The target was a DUF3892 domain-containing protein from Pseudomonas.

Target sequence: MAIYSVTAARHDKDGKLIAIQGQETHGYVANTLPQVSAELRDFSVAEVLGLIEGGDKFHLVFRLSGAPVGTALIIPDGNGSLTEEQCMPGRRIADLPLF

Starting minibinder sequence: SLRAEVDANISAGQRADLIHEAGFYYGMVNALMKIIRREGLPPEERREDIRRLAYIRQRLARVERRLRQ

Modelled complex:
Amino acid sequence: MAIYSVTAARHDKDGKLIAIQGQETHGYVANTLPQVSAELRDFSVAEVLGLIEGGDKFHLVFRLSGAPVGTALIIPDGNGSLTEEQCMPGRRIADLPLF
Amino acid sequence: SLRAEVDANISAGQRADLIHEAGFYYGMVNALMKIIRREGLPPEERREDIRRLAYIRQRLARVERRLRQ
């Protein structure tokens, strides 16, 4: 099971989410510093859905006071796309920087 | 085929995954606690960070409950 920190999103010309960008992180365990284990990687929505079904987790990460901090879990929306487990104003997938 | 209790059904692989997830949430809690305690943090930002902390603690509690099974 991998945990990914998601820091950017891409939408098509109609505003539909088509990809997210992130990296695998082990970053918050007391004796496991953030591993620079993976470069930023682009995931299509379909890839994310498949990886979530396989047991991987994707967390939104926003900069809070200059530090990257994980927030809501990304989950399937039931219609072939993604949503947040917990709605936090200004901290949704739609609020991610674009890439 | 001793099936005395159904609620004790965590596999070794599931347990390892839950331990990994719990470790991630412990790190997030620690980071948020440090941010919330900073001097000069605007009050509205502190309130949002407290909400994020509560959410992460809820997820950690779910993971810890499953680890006790």

However plausible, the structures and binding effects described here were computed rather than measured.

The first candidate, Arg51Glu in helix 3 of the binder, left predicted binding essentially unchanged. Arginine had only grazed target Met88 and Pro89, and glutamate rested against Met88. Charge seemed to matter little here, and the starting design remained the running best.

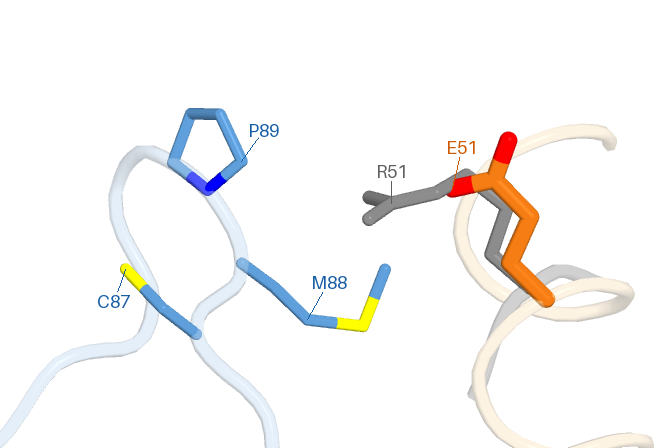
Arg51Glu beside target Met88 and Pro89, with the old side chain in gray, the new one in orange and target residues in blue. These views use one predicted model apiece and draw its polar contacts as dashes; the text goes by what most predictions agree on, which may be fewer bonds.

Met28Asn, in helix 2, was predicted to improve binding. Both side chains lay against target Gly70, but asparagine also hydrogen-bonded to its backbone, suggesting that a small amide suited this exposed main chain better than a nonpolar group. Binder Ile35 also gained contact with target Ser65. This candidate became the running best.

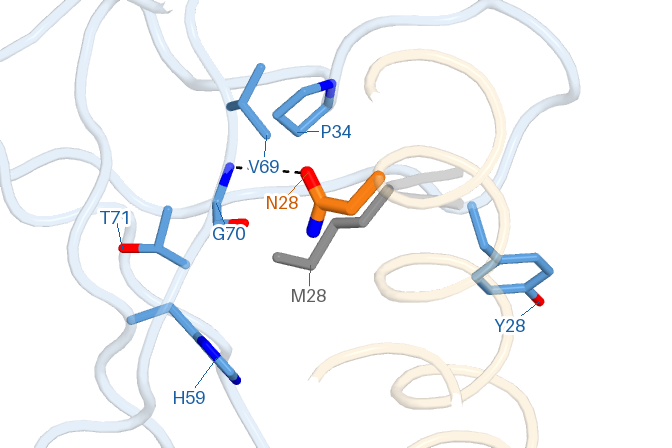
Met28Asn near target Tyr28, Val69 and Gly70.

The Gly27Ile candidate was expected to be a far weaker binder. The glycine, in helix 2, had made no consistent target contact, and with isoleucine the complex could not be modelled reliably. Lost contacts offered no explanation, although there may have been too little room for a branched side chain.

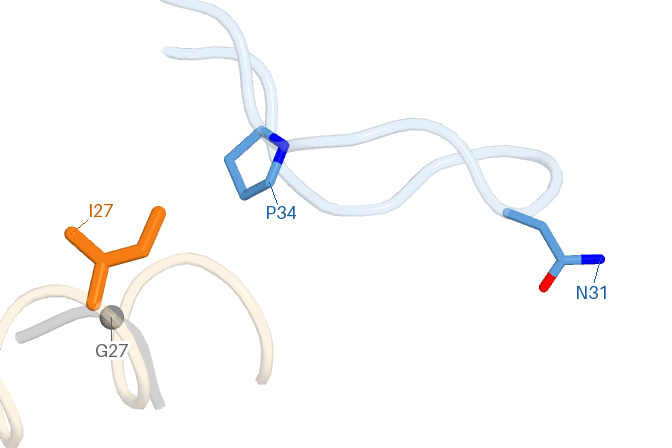
Gly27Ile with target Asn31 and Pro34.

Predicted binding was greatly reduced by Phe24Ile, also in helix 2. Phenylalanine had lain against target Ile3, Thr25 and His59, whereas the variant had no dependable bound arrangement. Hydrophobicity alone apparently could not substitute for a broad, flat ring.

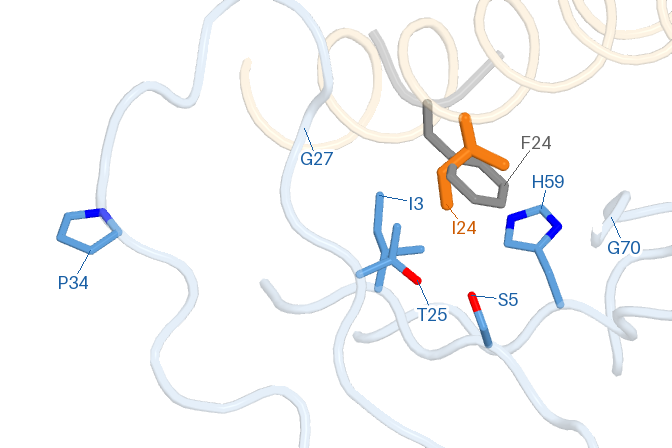
Phe24Ile among target Ile3, Thr25 and His59.

In helix 3, Arg59Ile was expected to reduce affinity sharply. Arginine had formed a salt bridge with target Glu85, despite lying near the positive charge of target Lys57. The variant could not be placed with confidence, but the ion pair was plausibly worth more than any relief from repulsion.

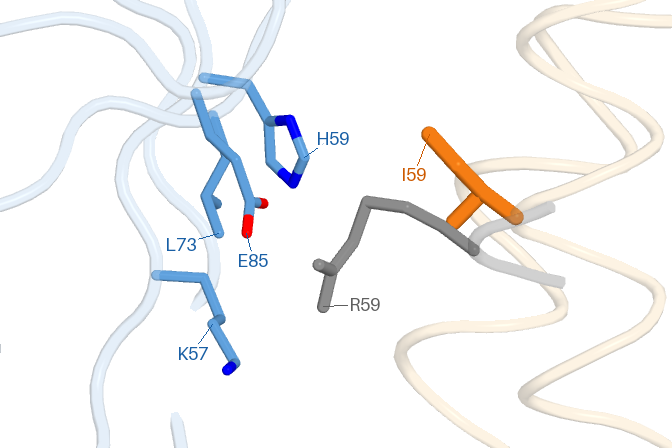
Arg59Ile near target Lys57 and Glu85.

His20Thr was predicted to impair binding severely. From helix 2, histidine had pressed against target Ile3 and His26, while threonine only brushed target Ile3 and Gly27. The shorter side chain probably could not cover the same surface.

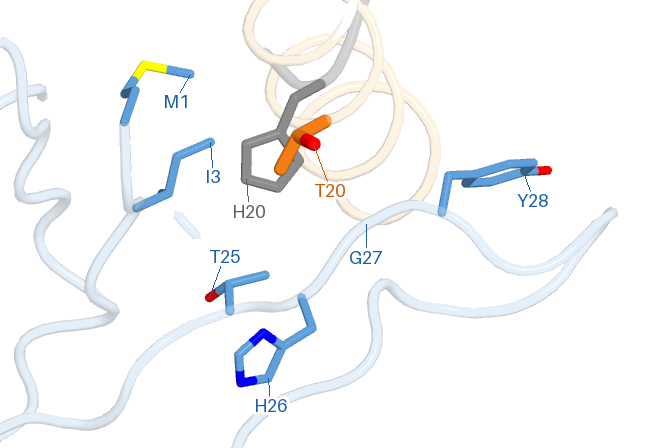
His20Thr with target Ile3, His26 and Gly27.

With Tyr55Glu in helix 3, predicted binding was much reduced. Tyrosine had contacted target Thr71, Ala72, Glu85, Gln86 and Met88, and hydrogen-bonded to Glu85 and the Leu73 backbone. No reliable complex emerged with glutamate, which presumably gave up the ring's packing and brought a negative charge toward Glu85.

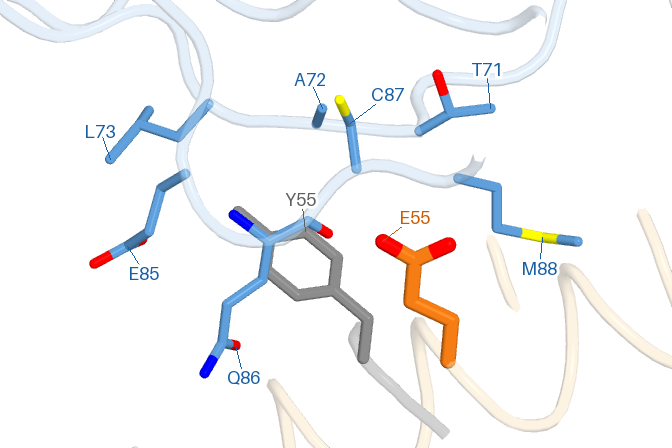
Tyr55Glu among target Thr71, Leu73, Glu85 and Gln86.

The loop replacement Arg38Gln was expected to enhance affinity. Arginine had hydrogen-bonded to the backbone of target Ser65, and glutamine also bonded to that residue. A shorter, neutral partner may have fitted more easily, although such similar contacts explained little. Arg38Gln joined Met28Asn in the running best.

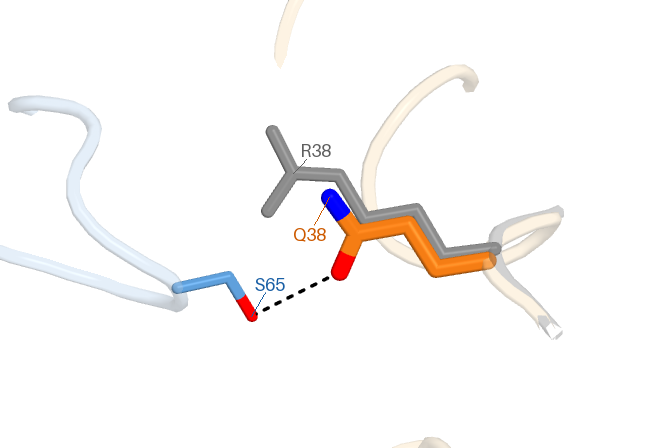
Arg38Gln beside target Ser65.

The candidate carrying Arg52Gln in helix 3 was expected to be a much stronger binder. Arginine had touched target Leu64, Met88 and Arg91, placing two positive charges together. Glutamine instead lay against target Thr71 and hydrogen-bonded to Gln86 and Arg91. Binder Asp49 gained a salt bridge to Arg91, and binder Arg51 gained contact with Met88. Exchanging repulsion for polar pairing apparently outweighed the loss of binder Gln38's bond to target Ser65 and binder Tyr55's contact with Met88. The replacement was carried forward.

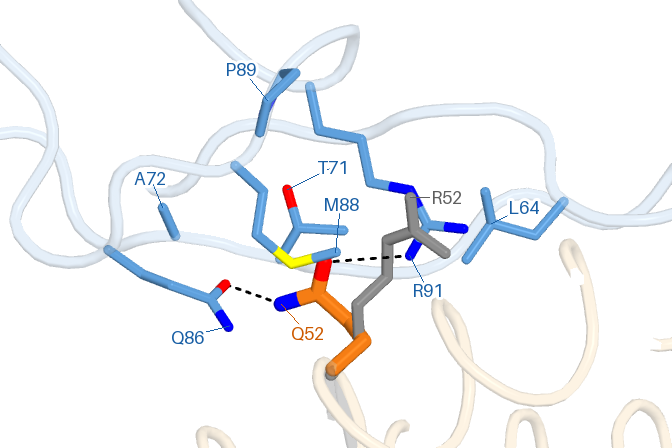
Arg52Gln with target Thr71, Gln86 and Arg91.

Against this new running best, Phe24Leu was predicted to impair binding greatly. Leucine kept contact with target Ile3, Thr25 and Tyr28 and reached target Gly27, but lost His59. Binder Asp17 and His20 also lost interactions with target Met1, although other contacts formed. As with isoleucine, an aliphatic group seemed a poor substitute for the ring.

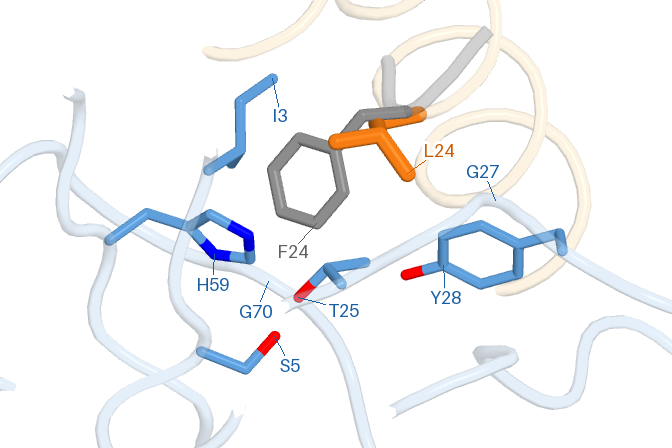
Phe24Leu among target Ile3, Thr25, Tyr28 and His59.

Tyr55Phe was expected to reduce affinity substantially. Removing the hydroxyl eliminated the hydrogen bonds to target Glu85 and the Leu73 backbone. The ring left target Thr71 and Ala72 to lie against Gln86 and Met88, and neighbouring contacts rearranged. The hydroxyl therefore appeared to hold the ring in position.

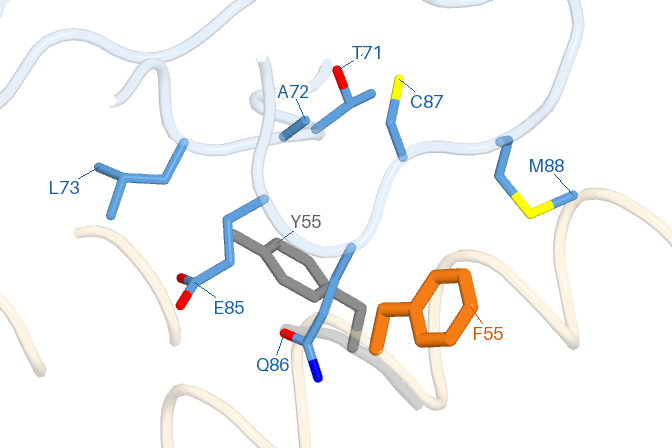
Tyr55Phe near target Leu73, Glu85, Gln86 and Met88.

Predicted binding was about the same with Gln38Thr. In the running best, glutamine only skimmed target Ser65, so little was probably at stake when threonine made no lasting contact. Binder Tyr55 also lost contact with target Thr71 without evident cost. The replacement was not retained.

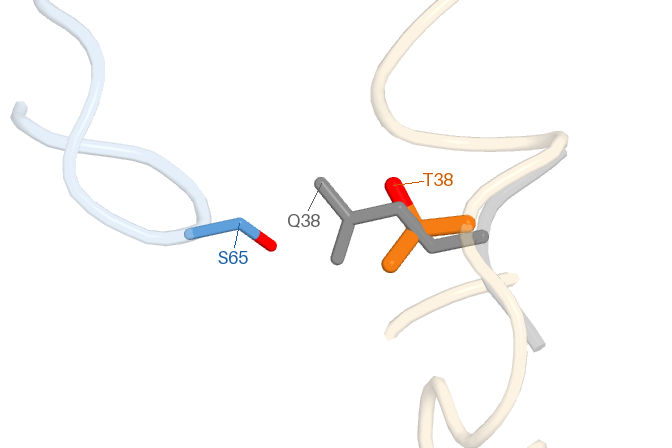
Gln38Thr beside target Ser65.

Phe24Trp left predicted binding effectively unchanged. Tryptophan preserved the contacts with target Ile3, Thr25, Tyr28 and His59 and added Gly70. Together with the isoleucine and leucine results, this suggested a need for an aromatic face, with no net benefit from enlarging it. The running best kept phenylalanine.

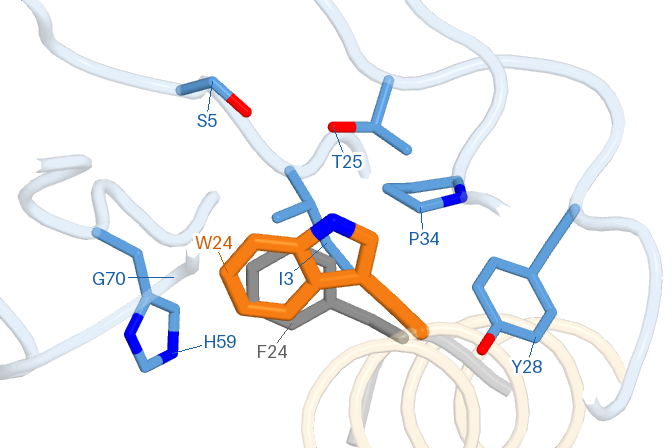
Phe24Trp with target Ile3, Tyr28, His59 and Gly70.

The Tyr25Trp candidate was expected to be a much weaker binder. Tyrosine, in helix 2, had both packed against and hydrogen-bonded to target His59, whereas tryptophan met target Leu73 instead. Binder Phe24 and Leu32 lost contact with target Thr25 and Val69, respectively, so the bulkier ring may also have disturbed the seating of the helix.

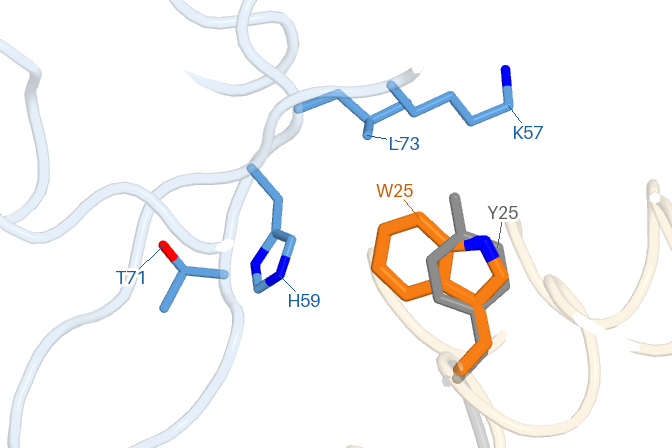
Tyr25Trp near target His59 and Leu73.

Arg51Pro was predicted to impair binding strongly. Proline retained contact with target Met88, and its backbone hydrogen-bonded to target Gln86, but binder Tyr55 and Ile56 both lost target Thr71. Because glutamate had been tolerated here, distortion of helix 3 by proline was a likelier cause than loss of the positive charge.

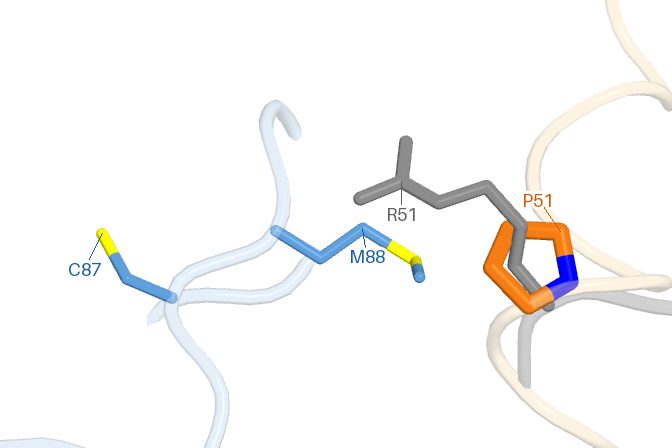
Arg51Pro beside target Cys87 and Met88.

With Tyr25Ile, predicted binding was heavily reduced. Isoleucine made no persistent target contact, and contacts elsewhere shifted, with binder His20 losing target His26. Neither replacement of Tyr25 had preserved its interaction with target His59, which suggested that both the reach and the hydrogen bond of tyrosine mattered.

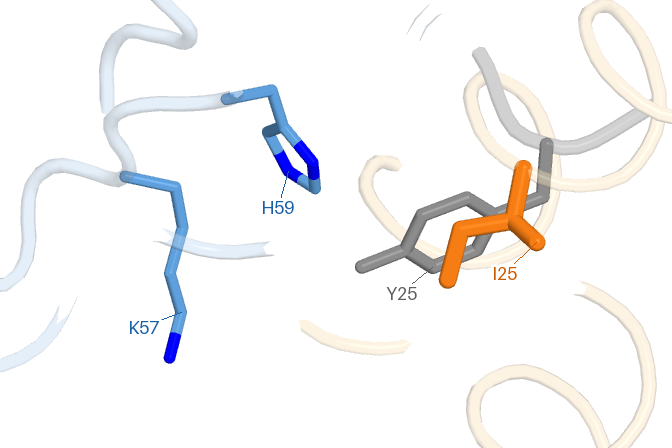
Tyr25Ile with target Lys57 and His59.

Glu21Asp, in helix 2, was expected to reduce affinity greatly. Both acids touched target Lys57, so the local contact did not explain the result. However, hydrogen bonds were lost between binder Asp17 and the target Met1 backbone, and between binder Asn28 and target Tyr28. The shorter side chain may have shifted the helix.

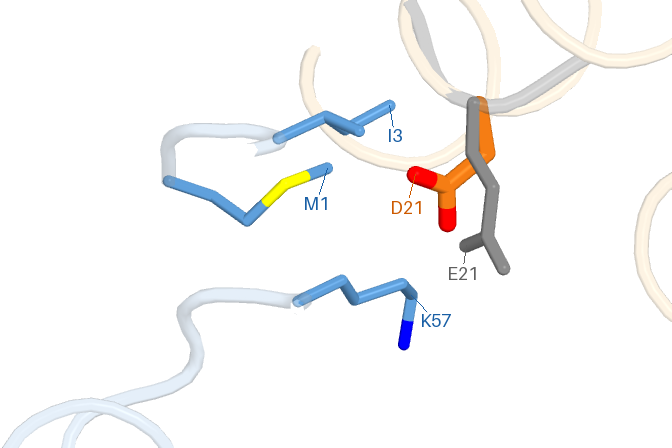
Glu21Asp near target Met1, Ile3 and Lys57.

The best candidate overall was Met28Asn/Arg38Gln/Arg52Gln, which was expected to be a far stronger binder than the starting design and had a confidently modelled interface.

Final sequence: SLRAEVDANISAGQRADLIHEAGFYYGNVNALMKIIRQEGLPPEERREDIRQLAYIRQRLARVERRLRQ

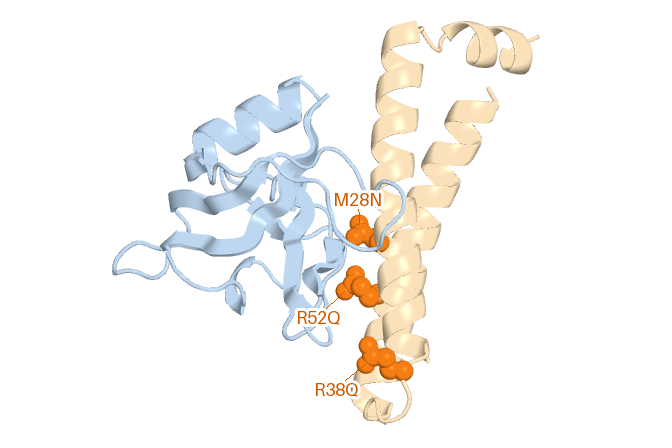
The whole final complex, with the target in pale blue, the binder in pale orange and the Met28Asn/Arg38Gln/Arg52Gln side chains as orange spheres.

Taken together, the predictions favored an interface carried by binder helices 2 and 3. On helix 2, they favored histidine at position 20 against target Ile3 and His26, glutamate at 21 beside target Lys57, and phenylalanine or tryptophan at 24 across target Ile3, Thr25, Tyr28 and His59. Tyrosine at 25 and asparagine at 28 supplied hydrogen bonds to target His59 and the Gly70 backbone, respectively. On helix 3, they favored neutral glutamine at 52 facing target Gln86 and Arg91, tyrosine at 55 bonding to target Leu73 and Glu85, and arginine at 59 pairing with Glu85. At loop position 38, glutamine was preferred to arginine, and threonine served about as well as glutamine.

The binder features to avoid, according to the predictions, were a bulky branched residue in place of Gly27, proline at 51, positive charge at 52, aliphatic side chains at 24, 25 or 59, tryptophan at 25, shorter side chains at 20 or 21, and loss of the Tyr55 hydroxyl.